Nanobody variants against acetylglutamate kinase

The target is acetylglutamate kinase from Bacteroidota, possibly a single domain of the enzyme.

Target sequence: MHLIYSFEKAGVLEDATDDNSVIRNINPLIYRSLKERQKVFAGMIPKLDNAFEAIRSGVSKVIIGKGEQLAELITGTAGTTITDAA

Starting nanobody, numbered sequentially along the chain: QVQLVESGGGLVQAGGSLRLSCAASGFTGSVWRMEWYRQAPGKEREGGSFSSSIGHGTRYADSVKGRFTISRDNAKNTVYLQMNSLKPEDTAVYYCNVLERDSDGYLTFYWGQGTQVTVSA

Modelled complex:
């Protein structure tokens, strides 16, 4: 099962000051690293926490991105994909 | 396809030194950042502490500052981790990580297979 989370940015930014720094895939290790560096856009923390809770509960992946890119989010060509895989 | 191959691990006594290498190939885009991560036995993999990247600076975790140095040889597409004054707590599998900006403009993480470092008392 896949979930799509709508967000004001095109995905999770590696650098919150650079809208073009969208990360394609995030696993738990990468997420912890991003939080430790404190560069994650503040509104993103609750979404990422919820995404990983869904993964732990059996969701196969969560995709975060702009709702206007829905078709691309579904096909995996846009947005950030959250999984527990490497 | 991106490939990362770590080497240079081994067994060393406390106080000793090791130099890890990560040879990278197969990139289709530009390198955003290269980092070393480590995972101690029975622990989650530690991340985000060692990096050298084009345009994004170098950082070290407090536990390794002054002892570990990351460096890069652009001609060989190789990144190094010089580890000095090693302690038993540095025992871990060390993973190379590369963050590449692909042709679509997205940043993608790639991981090596890891190399074991064991520091004996």
């Amino acid at each position: 099962m896949h979930l799509i989370y709508s967000f004001e940015k095109a995905g999770v930014l590696e650098d919150a000051t650079d809208d073009n720094s969208v990360i394609r895939n995030i696993n738990p290790l990468i997420y912890r690293s991003l939080k430790e560096r404190q560069k994650v856009f503040a509104g993103m923390i609750p979404k990422l926490d919820n995404a990983f809770e869904a993964i732990r509960s059996g969701v196969s992946k969560v995709i975060i991105g702009k709702g206007e890119q829905l078709a691309e989010l579904i096909t995996g060509t846009a947005g950030t994909t959250i999984t527990d895989a490497a | 396809q991106v490939q990362l191959v770590e080497s240079g691990g081994g067994l060393v006594q406390a106080g000793g030194s090791l130099r890890l290498s990560c040879a990278a190939s197969g990139f289709t885009g530009s390198v955003w950042r290269m980092e070393w991560y480590r995972q101690a036995p029975g622990k989650e993999r530690e991340g985000g502490s060692f990096s050298s990247s084009i345009g994004h600076g170098t950082r070290y975790a407090d536990s390794v500052k002054g002892r570990f140095t990351i460096s890069r040889d652009n001609a060989k597409n190789t990144v190094y981790l010089q580890m000095n004054s090693l302690k038993p707590e540095d025992t871990a599998v060390y993973y190379c990580n590369v963050l590449e900006r692909d042709s679509d403009g997205y940043l993608t993480f790639y991981w090596g297979q890891g190399t074991q470092v064991t520091v004996s008392a």

All structures and outcomes described here are computed predictions, and none has been measured experimentally.

The first variant, I54S/L99V/T108D, is predicted to bind about as well as the starting nanobody. Position 54, in the binder's CDR2, makes no lasting contact as either isoleucine or serine. In CDR3, Leu99 lies against target Glu14, and the shorter valine gives up that contact, while Asp108 rests more fully against target Arg24 than threonine does. Binder Trp32 also loses its hold on target Glu14 and Ser21. The gains and losses may cancel, and the starting design remains the baseline.

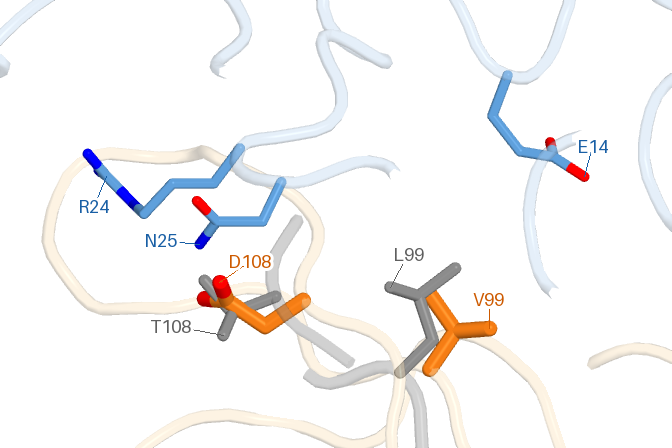
T108D and L99V near target Glu14, Arg24 and Asn25, with old side chains in gray, new ones in orange and target residues in blue. Here and below, any dashes link polar atoms that lie close in one sampled model; the discussion ignores those that don't recur across predictions.

R101S/Y106L/L107Q is predicted to bind far worse, and no reliable complex emerges. All three positions are in CDR3. In the baseline, Arg101 hydrogen bonds to the backbone of target Asn20. Tyr106 lies against target Val22, Arg24, Ala78 and Gly79 and hydrogen bonds to the Gly79 backbone. Leu107 touches target Glu14, Ser21 and Val22, and its main chain pairs with those of target Val22 and Arg24. The variant disturbs much of this grip on the target's loops at once, so the loss cannot be assigned to one mutation.

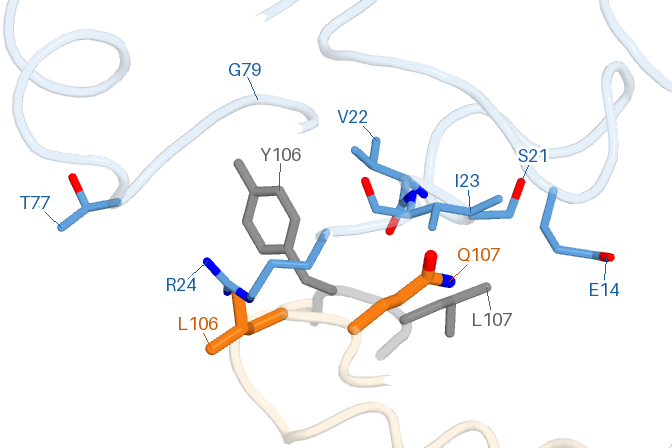
L107Q and Y106L laid onto the baseline pose, near target Glu14, Ser21 to Arg24, Thr77 and Gly79.

With G48D/R101Y/T108G, predicted binding is again much worse and the nanobody cannot be placed with confidence. Framework Gly48 has no persistent contact with the target, and Thr108 only grazes target Arg24. The clearest interaction at stake is between Arg101 and target Asn20, although a new charge in the framework or a flexible glycine in CDR3 could also unsettle the binder.

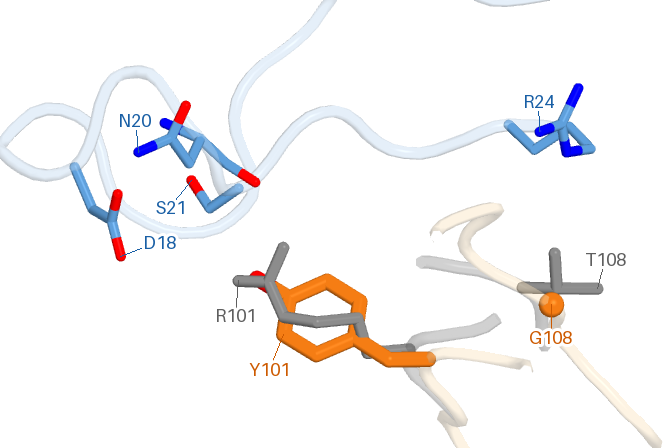
R101Y and T108G superimposed on the baseline pose, with target Asp18, Asn20, Ser21 and Arg24.

G47E/R101H/G105D is also expected to bind far worse, with no dependable binding mode. Framework Gly47 sits at the edge of target Glu36, and Gly105 in CDR3 just reaches target Asn20. Both glycines become acidic near acidic parts of the target, which may be unfavorable. Histidine at 101, meanwhile, is shorter than arginine and usually uncharged.

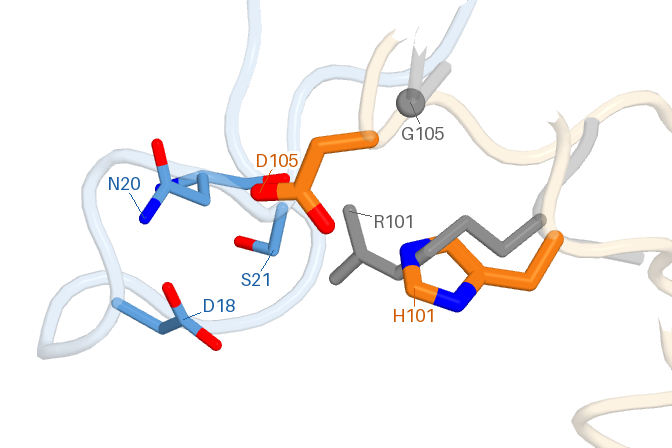
R101H and G105D placed on the baseline pose, beside target Asp18, Asn20 and Ser21.

The combination I54S/L99V/R101Q is predicted to bind much worse and yields no trustworthy complex. This result is more informative, because I54S and L99V are tolerated in the first variant, where they accompany T108D. Suspicion therefore falls on the loss of Arg101. Glutamine can donate hydrogen bonds, but it lacks the reach and positive charge that suit a target loop carrying Asp18 close to Asn20.

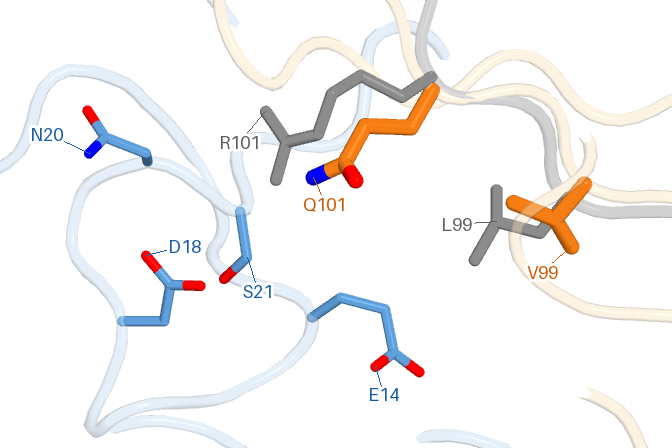
R101Q and L99V overlaid on the baseline pose, with target Glu14, Asp18, Asn20 and Ser21.

For L99F/R101K/F109R, the prediction is far worse binding, with the nanobody's position left uncertain. Lysine keeps the charge at 101 but not the flat guanidinium group of arginine. Phe99 brings a bulky ring to the spot beside target Glu14, and Arg109 puts a charge where phenylalanine covers the hydrophobic target residues Ile23 and Ile30. Any of these could be costly, so the variant does not settle whether lysine alone would serve. The starting design is still the baseline.

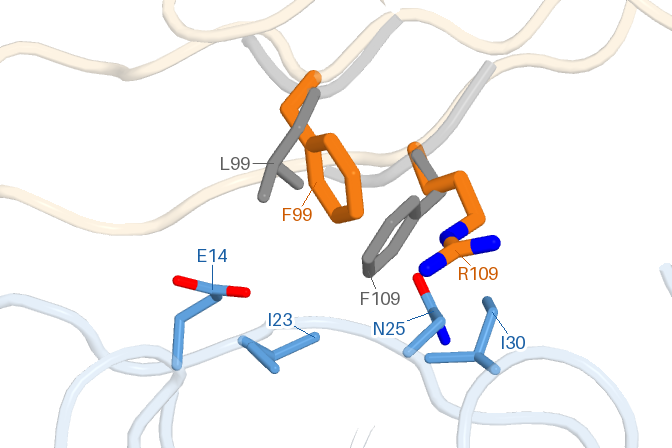
F109R and L99F laid onto the baseline pose, near target Glu14, Ile23, Asn25 and Ile30.

E46Y/T108D/F109Y is predicted to bind better and becomes the new baseline. Tyr109 keeps the ring against target Ile23 and Ile30, and its hydroxyl adds hydrogen bonds to target Glu14 and Arg37. Tyrosine suits such a site, where a hydrophobic patch is bordered by charged groups. Asp108 lies against target Arg24 and hydrogen bonds to target Asn25. Framework position 46 stays peripheral, brushing target Glu36 instead of Arg32. The gain comes even though binder Glu35 loses its salt bridge to target Arg37 and binder Trp32 loses its hydrogen bond to target Glu14 and its contact with Ser21.

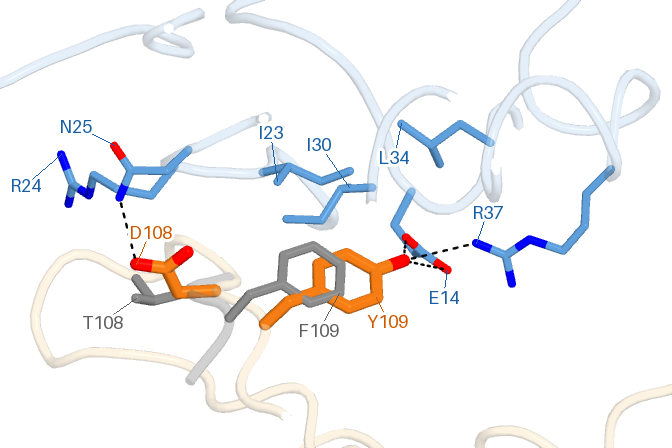
F109Y and T108D among target Glu14, Ile23, Arg24, Asn25, Ile30, Leu34 and Arg37.

Reverting one of these mutations with Y46E leaves predicted binding essentially unchanged. The tyrosine only skims target Glu36, and the glutamate makes no consistent contact. The preceding gain therefore probably comes from positions 108 and 109. The hydrogen bond from Tyr109 to target Glu14 also drops out of this model, a reminder that individual contacts can come and go without changing the outcome. The baseline keeps Tyr46.

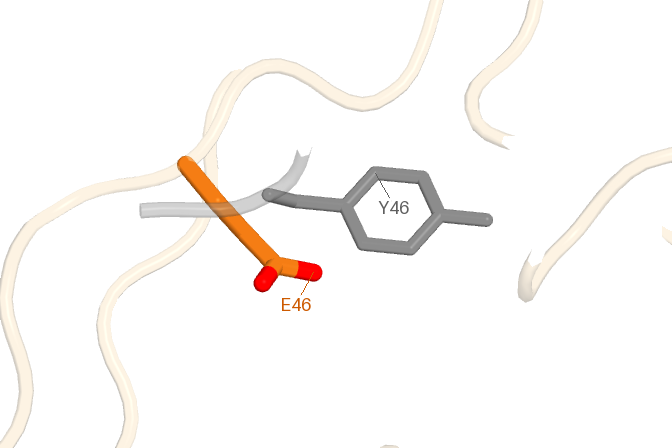
Y46E, with no target residue close enough to be drawn.

L99F/Y106D/L107M is expected to bind far worse than the baseline, and no convincing complex forms. Aspartate at 106 removes the ring that spans target Val22, Arg24, Ala78 and Gly79, and is probably too short to replace the hydroxyl's bond to Gly79. Methionine at 107 and phenylalanine at 99 both change the shape presented to target Glu14. As before, changing Tyr106 and Leu107 together goes with a large loss, but their separate roles are unresolved.

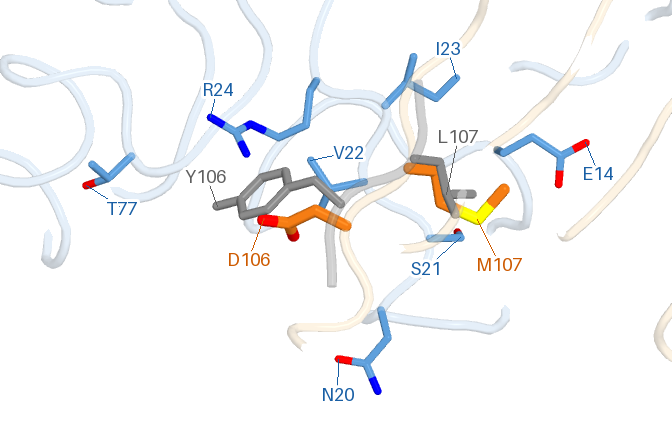
L107M and Y106D near target Glu14, Asn20 to Arg24 and Thr77.

I54S/L99V/D104N improves predicted binding, and all three mutations are carried forward. Ser54 remains away from the target, and Val99 touches target Glu14 more lightly than leucine does. Asn104, in CDR3, gives up the aspartate's salt bridge to target Arg24 and just reaches target Asn20. Elsewhere, binder Trp32 regains its hydrogen bond to target Glu14 and its contact with Ser21, and binder Glu35 again pairs with target Arg37. One possible reading is that Asp102 and Asp108 already supply enough negative charge around target Arg24, making Asp104 dispensable. No variant tests D104N alone, so the credit belongs to the set.

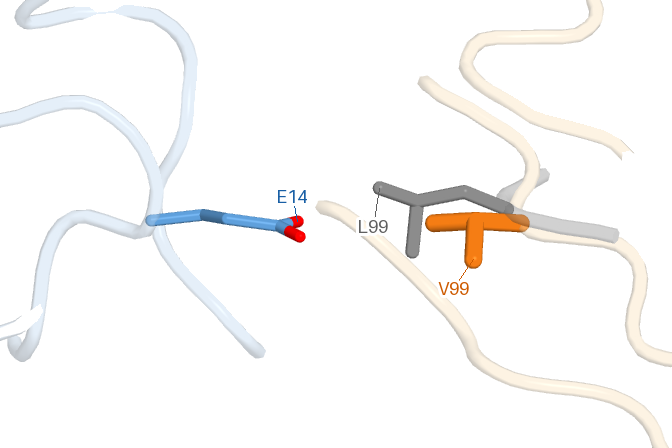
L99V beside target Glu14.

The reversion Y109F is predicted to bind worse than this new baseline. Phenylalanine still covers target Ile23 and Ile30 but cannot hydrogen bond to target Glu14, and the salt bridge between binder Glu44 and target Arg32 is lost as well. Since the two side chains differ only by a hydroxyl, this comparison shows that the group is favored here, probably because it suits the polar rim of the patch. Tyr109 stays.

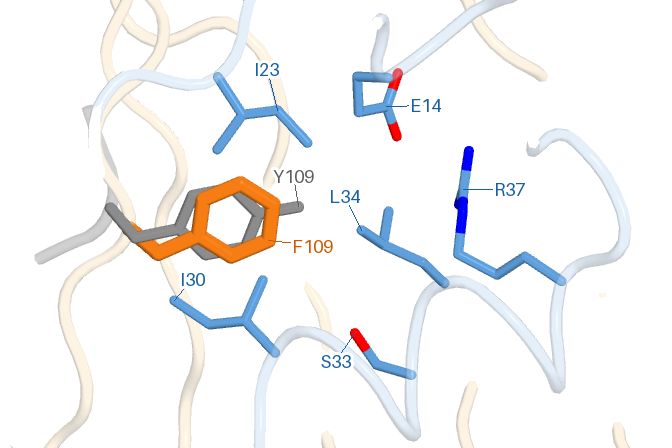
Y109F with target Glu14, Ile23, Ile30, Ser33, Leu34 and Arg37.

When the same reversion is part of F50V/D108E/Y109F, predicted binding is far worse. In addition to the missing hydroxyl, Val50 in CDR2 loses the light touch that phenylalanine has on target Arg37. The longer Glu108 hydrogen bonds to target Asn25 but no longer forms the salt bridge that Asp108 makes with target Arg24. Salt bridges from binder Arg101 to target Asp18, Asp102 to target Arg24 and Glu44 to target Arg32 also disappear. The loss exceeds that of Y109F alone, suggesting that F50V, D108E or both add to the damage.

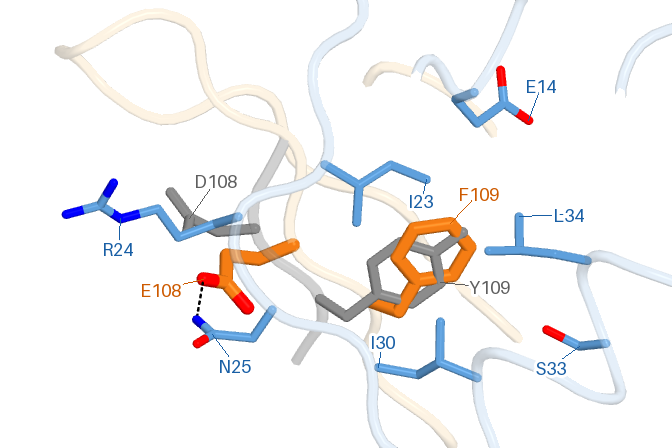
Y109F and D108E near target Glu14, Ile23, Arg24, Asn25, Ile30, Ser33 and Leu34.

Y46E, tested on the current baseline, again makes no appreciable difference to predicted binding. A glancing contact with target Glu36 is exchanged for one with target Arg32, and the rest of the interface holds. This framework position appears to accept either residue, and Tyr46 is retained.

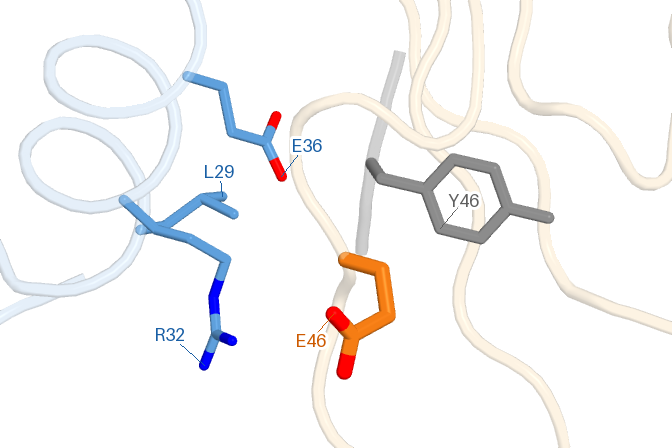
Y46E near target Leu29, Arg32 and Glu36.

The single mutation Y106F is predicted to bind far worse. The ring still lies against target Val22, Arg24 and Ala78, but it shifts from Gly79 toward Thr77 and loses the hydrogen bond to the Gly79 backbone. The neighboring binder residue, Gly105, also loses its main-chain hydrogen bonds to target Ser21 and Val22. The hydroxyl thus seems to anchor the ring and help hold this stretch of CDR3 in register with the target. A chemically conservative mutation can be very costly, and this one is not kept.

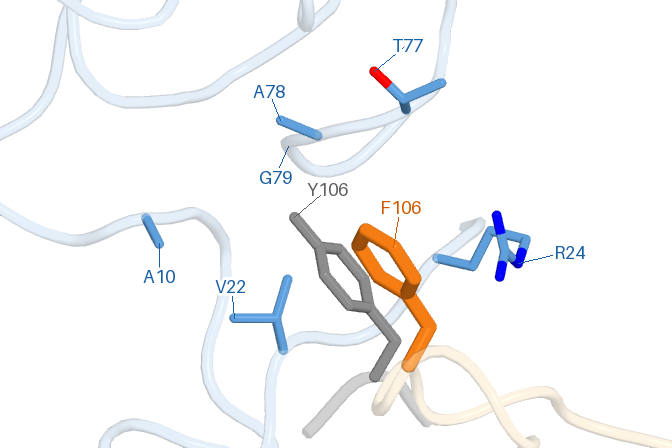
Y106F with target Ala10, Val22, Arg24, Thr77, Ala78 and Gly79.

G48V is predicted to bind better and joins the baseline. Neither glycine nor valine at this framework position makes a lasting contact with the target, so direct contacts do not explain the gain. Nearby, binder Phe50 now rests against target Glu36. Valine is common at this position in nanobodies, and it may steady the strand that faces the target's helix, although that is an inference.

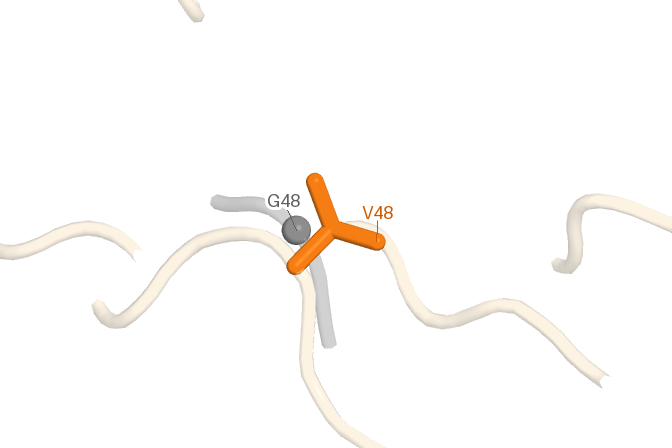
G48V, with no target residue near enough to be shown.

Predicted binding becomes much worse with S53T/G105D/L107V. Position 53, in CDR2, stays marginal, moving from the edge of target Asp15 and Arg37 to that of Lys39. Val107 keeps the leucine's contacts with target Glu14, Ser21, Val22 and Ile23, along with its main-chain pairing. The clearest change is at 105, where aspartate loses the glycine's backbone hydrogen bonds to target Ser21 and Val22. Binder Arg101 also loses its bond to target Asn20. Glycine may allow a conformation or close approach that aspartate cannot, though the other mutations may contribute. The baseline stands.

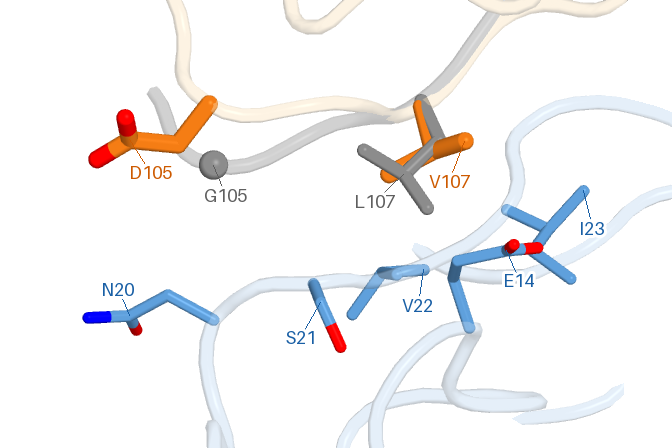
L107V and G105D beside target Glu14 and Asn20 to Ile23.

L107F on its own is expected to bind far worse. Phenylalanine touches the same target residues as leucine and keeps the main-chain bonds to target Val22 and Arg24, so the damage appears among its neighbors. Binder Trp32 leaves target Ser21, Gly105 loses its backbone bond to that same serine, and Arg101 loses its bond to target Asn20. The larger, rigid ring probably crowds a site that leucine fits closely. Leu107 is retained.

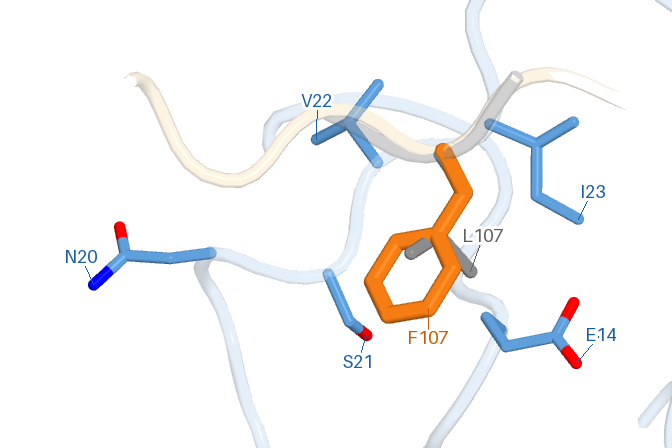
L107F among target Glu14, Asn20, Ser21, Val22 and Ile23.

S51N/D102E/D108N is predicted to bind about as well as the baseline and is not adopted. Position 51, in CDR2, keeps a backbone-mediated hydrogen bond to target Arg37 with either side chain. Asn108 still lies against target Arg24 but cannot form a salt bridge, whereas Glu102 preserves its own salt bridge and adds close contact with that arginine. Target Arg24 may therefore need an acidic partner without requiring one at 108. The hydrogen bond from binder Arg101 to target Asn20 is also lost without a net penalty, so that bond alone is unlikely to explain the apparent importance of the arginine.

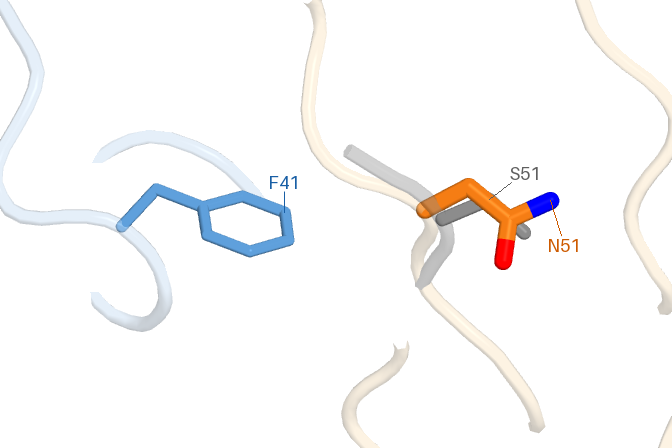
S51N near target Phe41.

G47L is predicted to bind worse and is not carried forward. In the baseline, framework Gly47 makes a backbone hydrogen bond with target Glu36. Leucine loses it and only brushes target Glu36 and Arg37, while binder Tyr46 comes away from target Arg32 and Phe50 from target Glu36. A side chain here probably keeps the framework from approaching the helix closely, which would also fit the loss seen with the variant containing G47E.

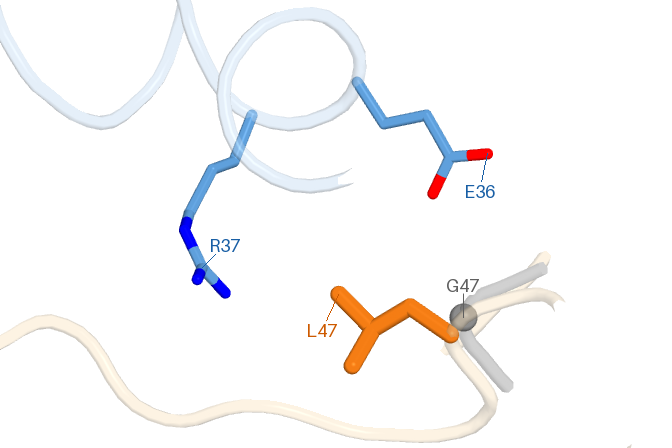
G47L beside target Glu36 and Arg37.

The best design overall is the baseline established by G48V. It carries E46Y/G48V/I54S/L99V/D104N/T108D/F109Y and is predicted to bind far better than the starting nanobody, with a confidently modelled interface.

Final sequence: QVQLVESGGGLVQAGGSLRLSCAASGFTGSVWRMEWYRQAPGKERYGVSFSSSSGHGTRYADSVKGRFTISRDNAKNTVYLQMNSLKPEDTAVYYCNVVERDSNGYLDYYWGQGTQVTVSA

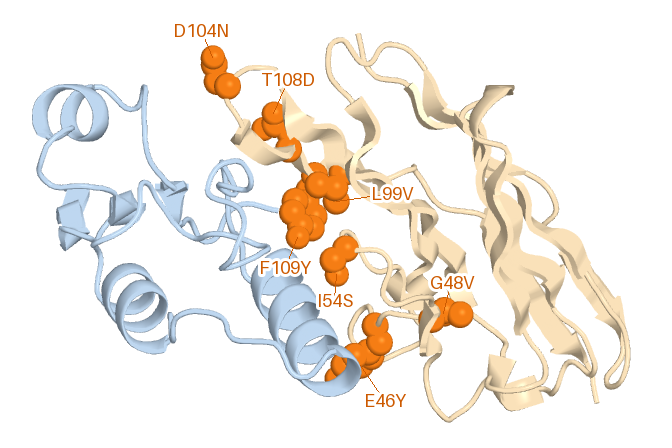
The whole final complex, with the target in pale blue, the binder in pale orange and side chains that differ from the start as orange spheres.

The predictions favor a binder whose CDR3 pairs backbone to backbone with the target loop from Ser21 to Arg24. The strongest evidence is for Tyr106, whose hydroxyl reaches the backbone of target Gly79, for Leu107, where a bulkier ring is poorly tolerated, and for Tyr109, which covers target Ile23 and Ile30 while offering a hydroxyl to Glu14. Gly105 and Arg101, the latter facing target Asp18 and Asn20, also appear worth keeping: every variant that replaces either is predicted to bind far worse, though always alongside other mutations. Target Arg24 is well served by an acidic side chain at 102, with Asp108 as a further partner, and does not appear to need one at 104.

Against the target's helix, the predictions favor glycine at binder position 47 with valine behind it at 48, in an arrangement that lays Phe50 against target Glu36, Val40 and Phe41. Position 46 accepts tyrosine or glutamate, and position 54 lies off the interface. The changes to avoid are removing the hydroxyl from Tyr106 or Tyr109, enlarging Leu107 to an aromatic residue, adding bulk at Gly47 and, with less certainty, replacing Gly105 or Arg101.